User: How does this starting design, a 72-residue minibinder, sit on its target, the phage-derived Gp49-like protein from Dyadobacter?

Binder: SLEDRARQNGFSPELIADFASYYSEWLAINEADGDDDDDGAVSPSEMLESFANEFDIDLAETVRVLRAALSQ

Target: MSKFSIRISDKVGPTRIKLYKLFIQKTCQVDDFEEEISRNCRLDREVDKIYNILEKVCNLKMLPKTMFRLLHLGEFSYQLYEAKSKSLRFYLIKVERTGKIILLGGRKSNQKADLKYLIKLMHDIESEGITNITNL

In silico complex, binder last:
């Protein structure tokens, strides 16, 4: 049994492909990050902008690279993306015909550390697999 | 037209409509970003790769079909 699982995000409406968020055991790192920054109204509004971008992505719309782009961090089986606001970066993978899975959120100022962590997280995901993805 | 050529090369009507929408959005992005530096712009090759990835179609086939259609 893998420690990784996914759940549907409730932050976007109905879309052509689904938006998920990653759980590590019972912890959702992107939920924890959103709670951490929710006290700052400016950053909380940026989270809203991120989810507007992700809703368009999950409706298969094309966006400029200043909003959503492919990342080339290594040789992984899953394509890795970032969604961008002025101060925030959210990181996602595409899983075949399943949709997009949000792995992590963070501040732009912490991106180097977040990308190092993300590389390790991606290796762990590929090694252990994601529970429930085979049932999709 | 590009749509006609894509249909002649075996794209479904649904995929053709999706590409037409995607292409129109790409054109709007490049025109709106005319004053931006080089980070926002998307090349034709990047747009095609993005389309193929997002719609789960083979990139080599996508490039071949659309390049043939665009060259006319």
């Amino acid at each position: 049994m893998s420690k990784f699982s996914i759940r549907i995000s409730d932050k976007v409406g109905p879309t052509r492909i689904k938006l998920y968020k990653l759980f590590i055991q019972k912890t959702c790192q992107v939920d924890d990050f959103e709670e951490e920054i929710s006290r700052n109204c400016r950053l909380d509004r940026e989270v809203d902008k991120i989810y507007n971008i992700l809703e368009k992505v999950c409706n298969l719309k094309m966006l400029p690279k200043t909003m959503f782009r492919l990342l080339h961090l290594g040789e992984f089986s899953y394509q890795l993306y970032e969604a961008k606001s002025k101060s925030l970066r959210f990181y996602l993978i595409k899983v075949e015909r399943t949709g997009k899975i949000i792995l992590l959120g963070g501040r732009k100022s912490n991106q180097k550390a977040d990308l190092k962590y993300l590389i390790k997280l991606m290796h762990d995901i590929e090694s252990e697999g994601i529970t429930n993805i085979t049932n999709l | 037209s590009l749509e006609d050529r894509a249909r002649q090369n075996g794209f479904s009507p649904e995929l053709i409509a999706d590409f037409a929408s995607y292409y129109s959005e790409w054109l709007a992005i490049n025109e709106a970003d005319g004053d931006d530096d080089d980070d926002g712009a998307v090349s034709p090759s990047e747009m095609l790769e993005s389309f193929a990835n997002e719609f789960d179609i083979d990139l080599a086939e996508t490039v071949r079909v659309l390049r043939a259609a665009l060259s006319q």

Expert: It lays its second and third helices against the target's Leu60 to Lys65 loop and nearby strands. Binder Tyr22, Trp26, Ile29 and Val42 gather around target Met62, while binder Asp18, Glu25, Glu46, Glu54 and Asp56 pair with positively charged side chains. Every structure and outcome here reflects a computed prediction, not a lab measurement.

User: Each trial makes swaps in the parent sequence, the best binder so far. Trp26 rests against target Met62. Going by the predictions, would I regret ordering Trp26Phe?

Expert: Not really; predicted binding is about the same, so the parent sequence stays. Phe26 only grazes target Met62, and binder Tyr22 loses contact with target Lys61. The larger ring appears dispensable.

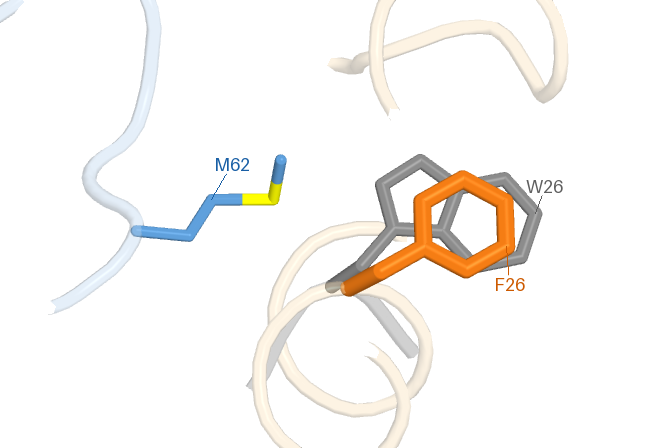
Trp26Phe beside target Met62, with the old side chain gray, the new one orange and the target blue. Only one of the repeated predictions is pictured each time, with dashes for its possible hydrogen bonds; the text follows the consensus of the predictions, so the two can differ.

User: Binder Tyr22, Ile29 and Val42 line the target's Met62 loop, and Asn53 hydrogen-bonds to target Gln79. What's the verdict on Tyr22Ser, Ile29Phe, Val42Phe and Asn53Tyr together?

Expert: Unfavorable, with far weaker predicted binding, so none is kept. No reliable bound arrangement emerges. Removing one ring and adding three may spoil the fit, but no single swap can be blamed.

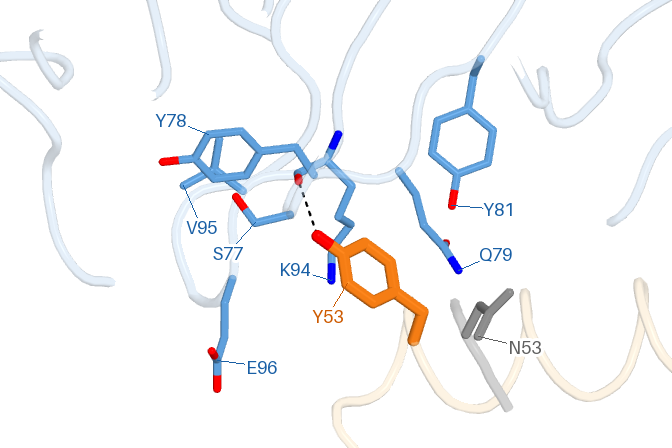
Asn53Tyr, with target residues including Gln79, Tyr81 and Lys94.

User: Glu25 pairs with target Lys61 and hydrogen-bonds to the target's Met62 backbone, while Val42 touches target Met62 and Lys65. How's binding affected by Glu25Arg with Val42Leu?

Expert: It isn't, really, in the prediction, and neither is kept. Arg25 loses the salt bridge but retains the backbone bond and leans on target Met62, while Leu42 covers valine's contacts. That bridge seems optional.

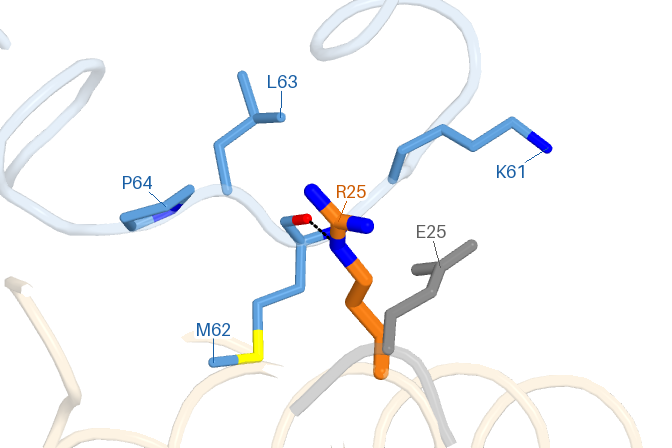
Glu25Arg beside target Lys61, Met62, Leu63 and Pro64.

User: Tyr22 lies against target Lys61 and Met62. True or false: the Tyr22Trp variant is predicted to bind less tightly than the parent sequence.

Expert: False; it's predicted to bind more tightly and becomes the parent sequence. Trp22 also reaches target Leu60, although binder Glu25 loses its salt bridge. In this setting, the broader ring probably buries more of the loop's nonpolar surface.

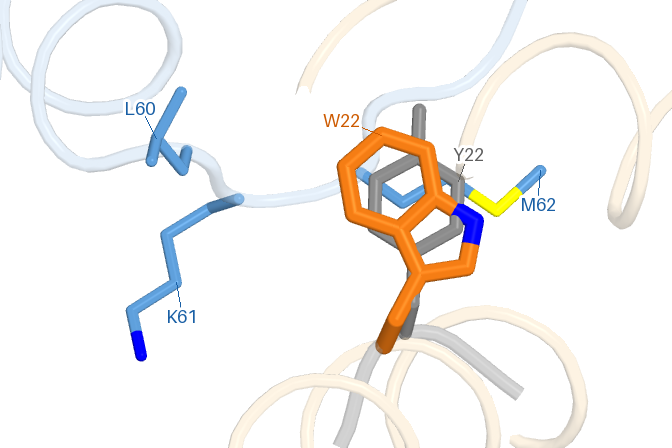
Tyr22Trp beside target Leu60, Lys61 and Met62.

User: Binder Asp38 has no steady partner, and Phe55 touches target Leu60. Is Asp38Ile with Phe55Met something I'd regret ordering?

Expert: Probably; predicted binding gets worse, so both are dropped. Ile38 stays unengaged and Met55 still meets target Leu60. Some contacts form elsewhere, but binder Asn53 loses its hydrogen bonds to target Gln79 and Tyr81. Flexible methionine may brace this region less well than a ring, though the trial doesn't separate the swaps.

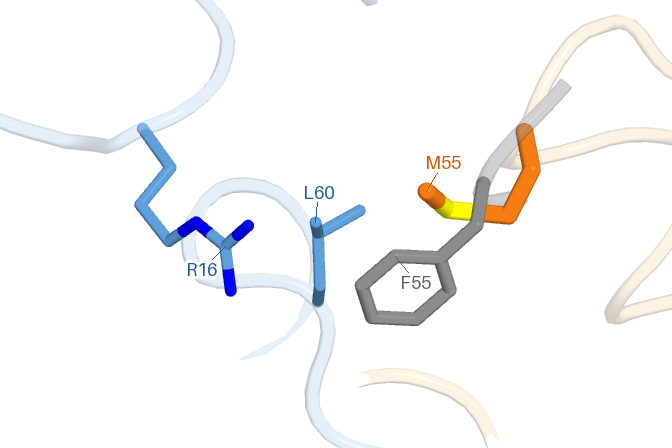
Phe55Met with target Arg16 and Leu60.

User: Asp18 pairs with target Arg16, and Asn53 bonds to target Gln79 and Tyr81. What's the verdict on Asp18Gly with Asn53Tyr?

Expert: Unfavorable: computed binding is much weaker, and the parent sequence stands. The binder can't be placed with confidence. Glycine removes a charge and can loosen a helix, while tyrosine may crowd the target's strands; either could matter.

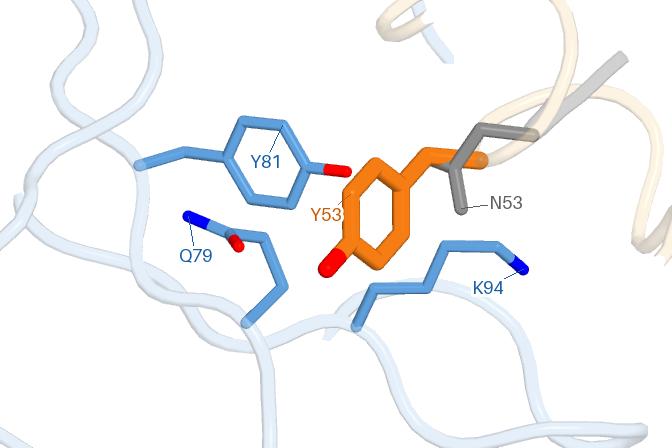
Asn53Tyr with target Gln79, Tyr81 and Lys94.

User: Returning to the binder's unengaged Asp38 and hydrogen-bonding Asn53, how's binding affected by Asp38Leu with Asn53His?

Expert: Hardly at all, as modelled, so neither carries forward. Leu38 finds no partner, and binder Val42 loses target Lys65. His53 bonds to and rests against target Gln79, perhaps making up for the missing bond to target Tyr81.

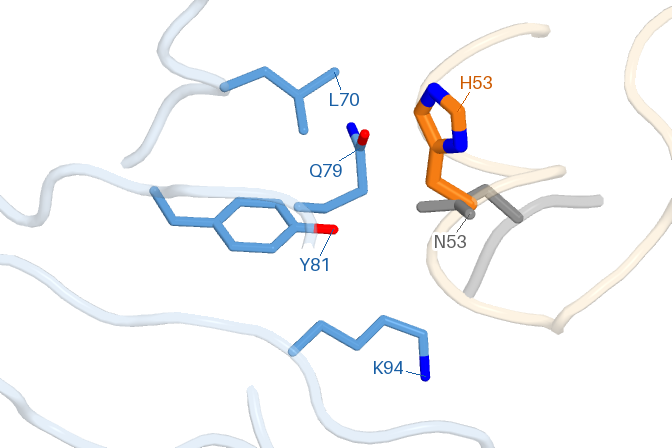
Asn53His among target Leu70, Gln79, Tyr81 and Lys94.

User: Glu25 now only brushes target Met62, while Asn53 bonds to the target's strands. True or false: Glu25Ser with Asn53Ile is predicted to bind less tightly than the parent sequence.

Expert: False; predicted binding is roughly equal, and neither is kept. Ser25 stays marginal, Ile53 leans on target Gln79, and binder Asp38 gains a salt bridge to target Lys84. The asparagine's hydrogen bonds seem replaceable.

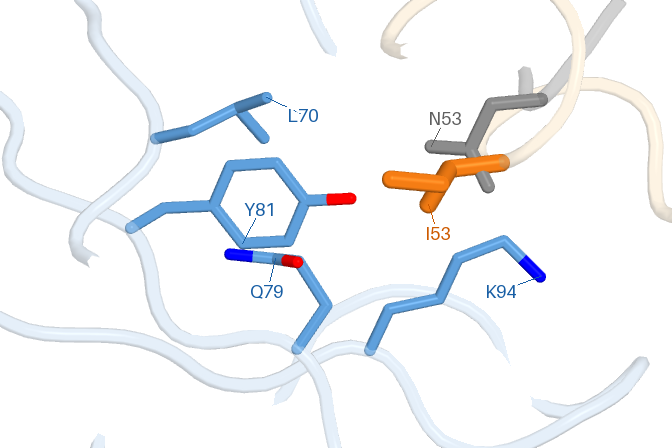
Asn53Ile among target Leu70, Gln79, Tyr81 and Lys94.

User: Arg64, in the binder's fourth helix, has no lasting target contact. Would I regret ordering Arg64Ala?

Expert: Not really; expected binding is essentially unchanged, and the parent sequence stays. Ala64 makes no steady contact either, as suits a position outside the interface.

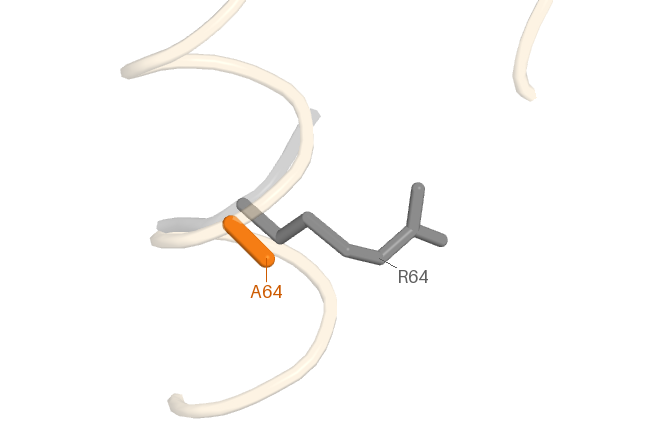
Arg64Ala, with the old binder laid onto the new pose and no target residue close enough to draw.

User: Glu25 skims target Met62, and binder loop residue Asp39 shares a backbone hydrogen bond with target Thr66. What's the verdict on Glu25Asp with Asp39Glu?

Expert: Favorable: predicted binding improves, and both carry forward. Asp25 pairs with target Lys61, touches target Met62 and bonds to its backbone, while Glu39 only grazes target Thr66. The shorter acid may fit the loop better, though neither swap is tested alone.

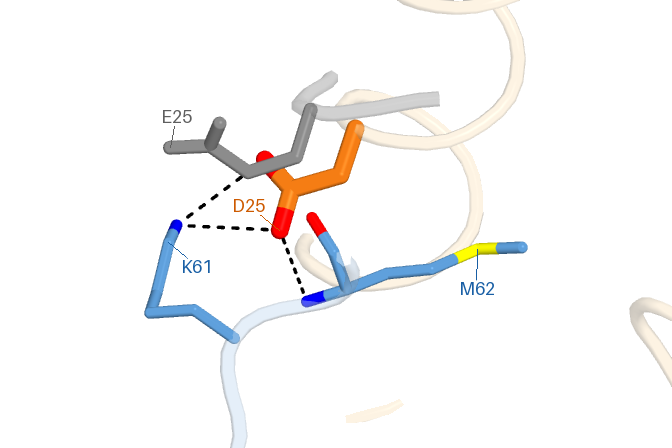
Glu25Asp beside target Lys61 and Met62.

User: Trp22 spans target Leu60, Lys61 and Met62, and binder Asp33 just reaches target Pro64. How's binding affected by Trp22Ile with Asp33Ala?

Expert: Positively, in the prediction, so both join the parent sequence. Ile22 touches only target Met62, and Ala33 has no steady partner. Binder Gly40 and Glu46 gain contacts with target Lys65, as does binder Glu49 with target Leu70, while binder Val42 and Glu54 lose some. The binder may settle differently, which would make the gain more than a matter of isoleucine versus tryptophan.

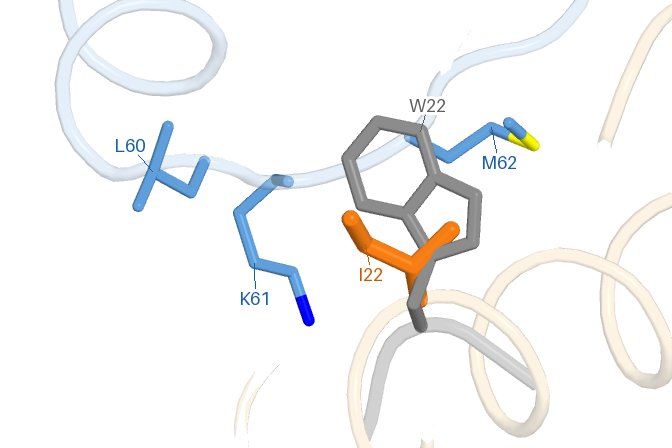
Trp22Ile beside target Leu60, Lys61 and Met62.

User: Leu66, in the binder's fourth helix, has no steady target contact. True or false: the Leu66Ala variant is expected to bind less tightly than the parent sequence.

Expert: False; it's expected to bind more tightly, and the swap is kept. Ala66 also sits apart from the target, while binder Asn53 now rests against target Gln79. The contacts don't really explain this gain.

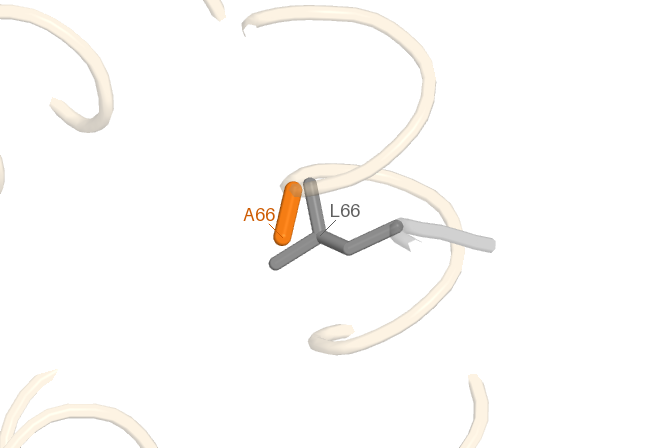
Leu66Ala, with no target residue close enough to draw.

User: Binder Asp18, Glu46 and Asp56 pair with target Arg16, Lys65 and Lys94, respectively, and Val42 brushes the target's Met62 loop. Would I regret ordering Asp18Pro, Val42Asn, Glu46Met and Asp56Glu together?

Expert: Probably; predicted binding gets far worse, and all are dropped. The placement is too uncertain to read contacts from. Losing two paired acids and putting proline into a helix are plausible causes.

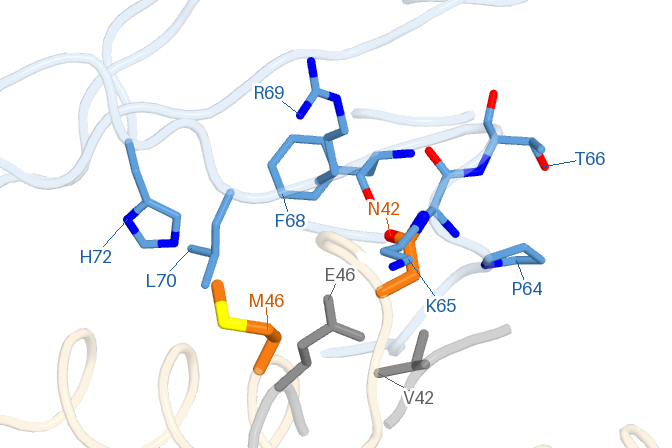
Val42Asn and Glu46Met, laid onto the earlier design's pose, near target Pro64, Lys65, Thr66 and Leu70.

User: Binder Glu14 and Glu54 pair with target Arg16 and Lys100, respectively. Ile29 covers target Met62 through Pro64, and Glu49 touches target Leu70. What's the verdict on Glu14Asn, Ile29Arg, Glu49Gln and Glu54Lys?

Expert: Unfavorable, with much weaker computed binding, so the parent sequence holds. No dependable complex emerges. Removing acids and adding positive charges probably suits this lysine-rich surface poorly, though individual effects are unresolved.

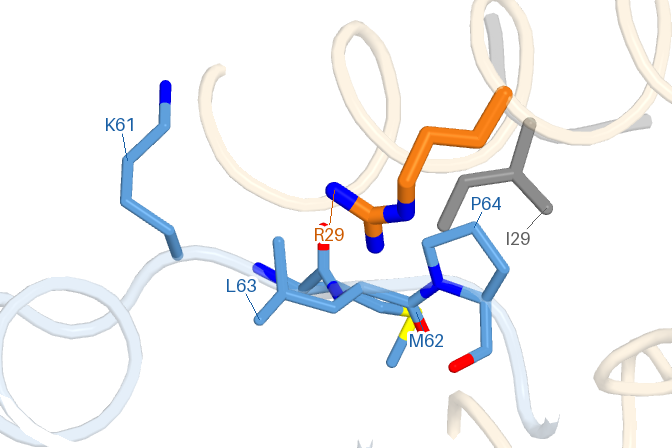
Ile29Arg, laid onto the earlier design's pose, beside target Lys61 through Pro64.

User: Binder Ile16 has no steady partner, Ile22 and Trp26 touch target Met62, and Ala41 grazes target Lys65. How's binding affected by Ile16Ala, Ile22Trp, Trp26Arg and Ala41Lys?

Expert: Positively, as modelled, and all carry forward. Trp22 again spans target Leu60 through Met62, and Arg26 lies against that methionine, presumably using its carbon chain. Ala16 and Lys41 add no firm contacts. Binder Val42 regains target Met62, and binder Asn53 and Glu54 bond to target Tyr81, while some contacts with target Lys65 and Leu70 fade. Broader loop coverage may help, but no swap earns the credit alone.

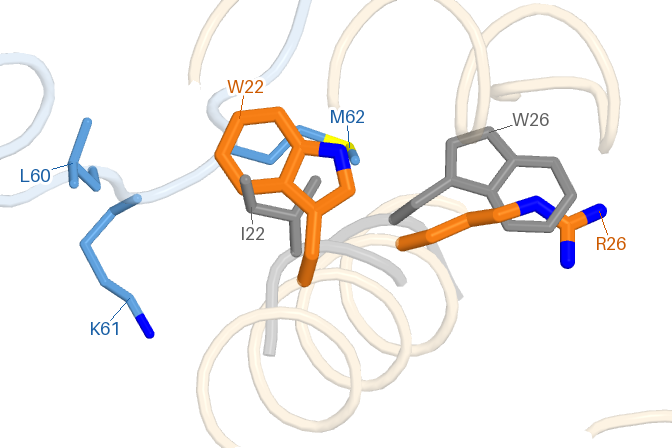
Ile22Trp and Trp26Arg beside target Leu60, Lys61 and Met62.

User: Glu54 bonds to target Tyr81 and pairs with target Lys100. True or false: the Glu54Trp variant is predicted to bind less tightly than the parent sequence.

Expert: True, it's predicted to bind far less tightly and is dropped. Trp54 lies against target Val57 and Phe68, but both polar links vanish. Nonpolar bulk apparently can't replace an acid that accepts a hydrogen bond and balances a lysine's charge.

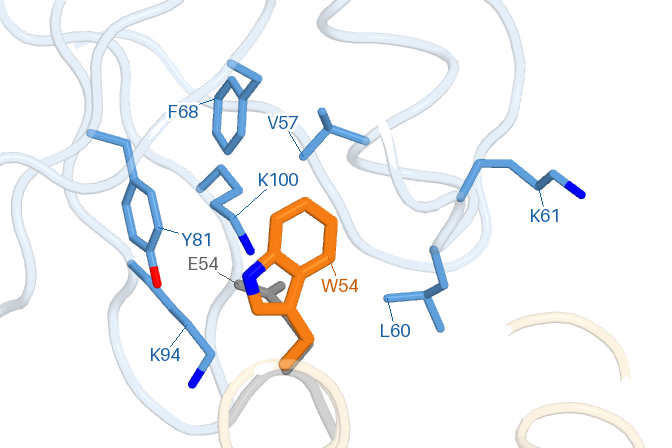
Glu54Trp among target residues including Val57, Phe68, Tyr81 and Lys100.

User: Ser50 skims target Met62, while Asp56 pairs with target Lys94 and bonds to the target's Arg97 backbone. Is Ser50Thr with Asp56Gly something I'd regret ordering?

Expert: Not really; predicted binding is about level, and the parent sequence stays. Thr50 remains marginal, Gly56 loses both links, and binder Met47 loses target Met62. Those polar links may add little, perhaps because water competes for them.

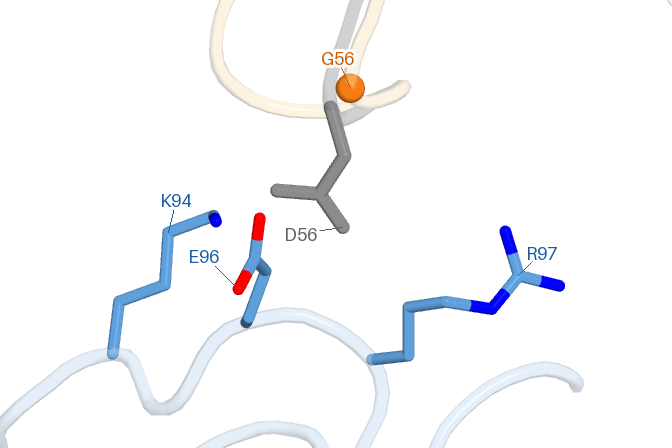
Asp56Gly beside target Lys94, Glu96 and Arg97.

User: Glu39 brushes target Lys65, and Glu54 holds target Tyr81 and Lys100. What's the verdict on Glu39Gln with Glu54Trp?

Expert: Unfavorable, with far weaker predicted binding; neither is kept. Gln39 stays peripheral, and Trp54 touches target Val57, Phe68 and Lys100 without the polar links. Glu54Trp is the likely cause, given its effect alone.

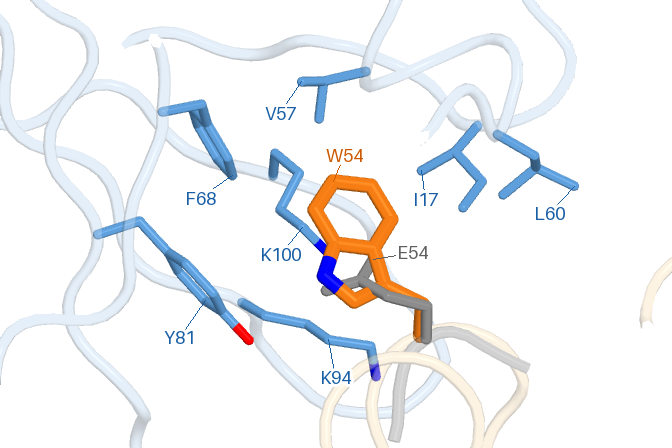
Glu54Trp with target residues including Val57, Leu60, Phe68, Tyr81 and Lys100.

User: Which design ranks highest overall?

Expert: The one carrying Ile16Ala, Tyr22Trp, Glu25Asp, Trp26Arg, Asp33Ala, Asp39Glu, Ala41Lys and Leu66Ala. It's predicted to bind far better than the start, with a confidently modelled interface.

Its sequence: SLEDRARQNGFSPELAADFASWYSDRLAINEAAGDDDDEGKVSPSEMLESFANEFDIDLAETVRVARAALSQ

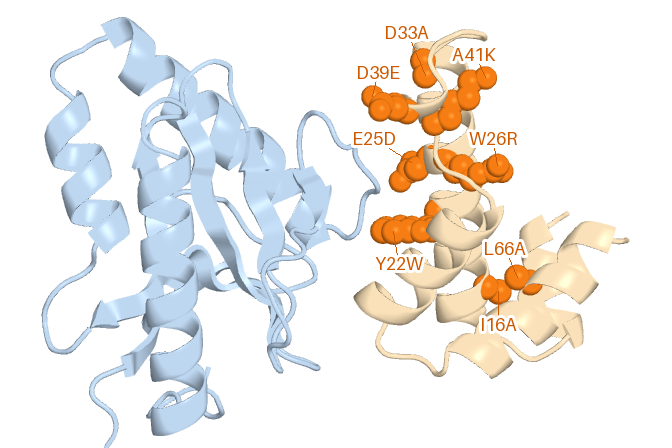
The whole final complex, with the target pale blue, the binder pale orange and side chains that differ from the start as orange spheres.

User: What does this target want from a binder?

Expert: The predictions favor close packing around target Met62, bordered by acids facing the target's positive charges. On the binder, Trp22, Ile29, Val42, Met47 and Phe55 supply nonpolar surface for that loop. Tryptophan outranks tyrosine at position 22, although isoleucine also works in one combination, and position 26 accommodates a ring or arginine.

The best-supported binder acid is Glu54, facing target Tyr81 and Lys100. Binder Glu14 and Asp18 meet target Arg16, Asp25 meets target Lys61, and Glu46 meets target Lys65. Binder Asp56 and Asn53 look more replaceable.

Above all, the predictions argue against tryptophan at binder position 54. Less certainly, because these swaps come in groups, they disfavor tyrosine at 53, glycine or proline at 18, methionine at 55, and positive charges at 29 and 54.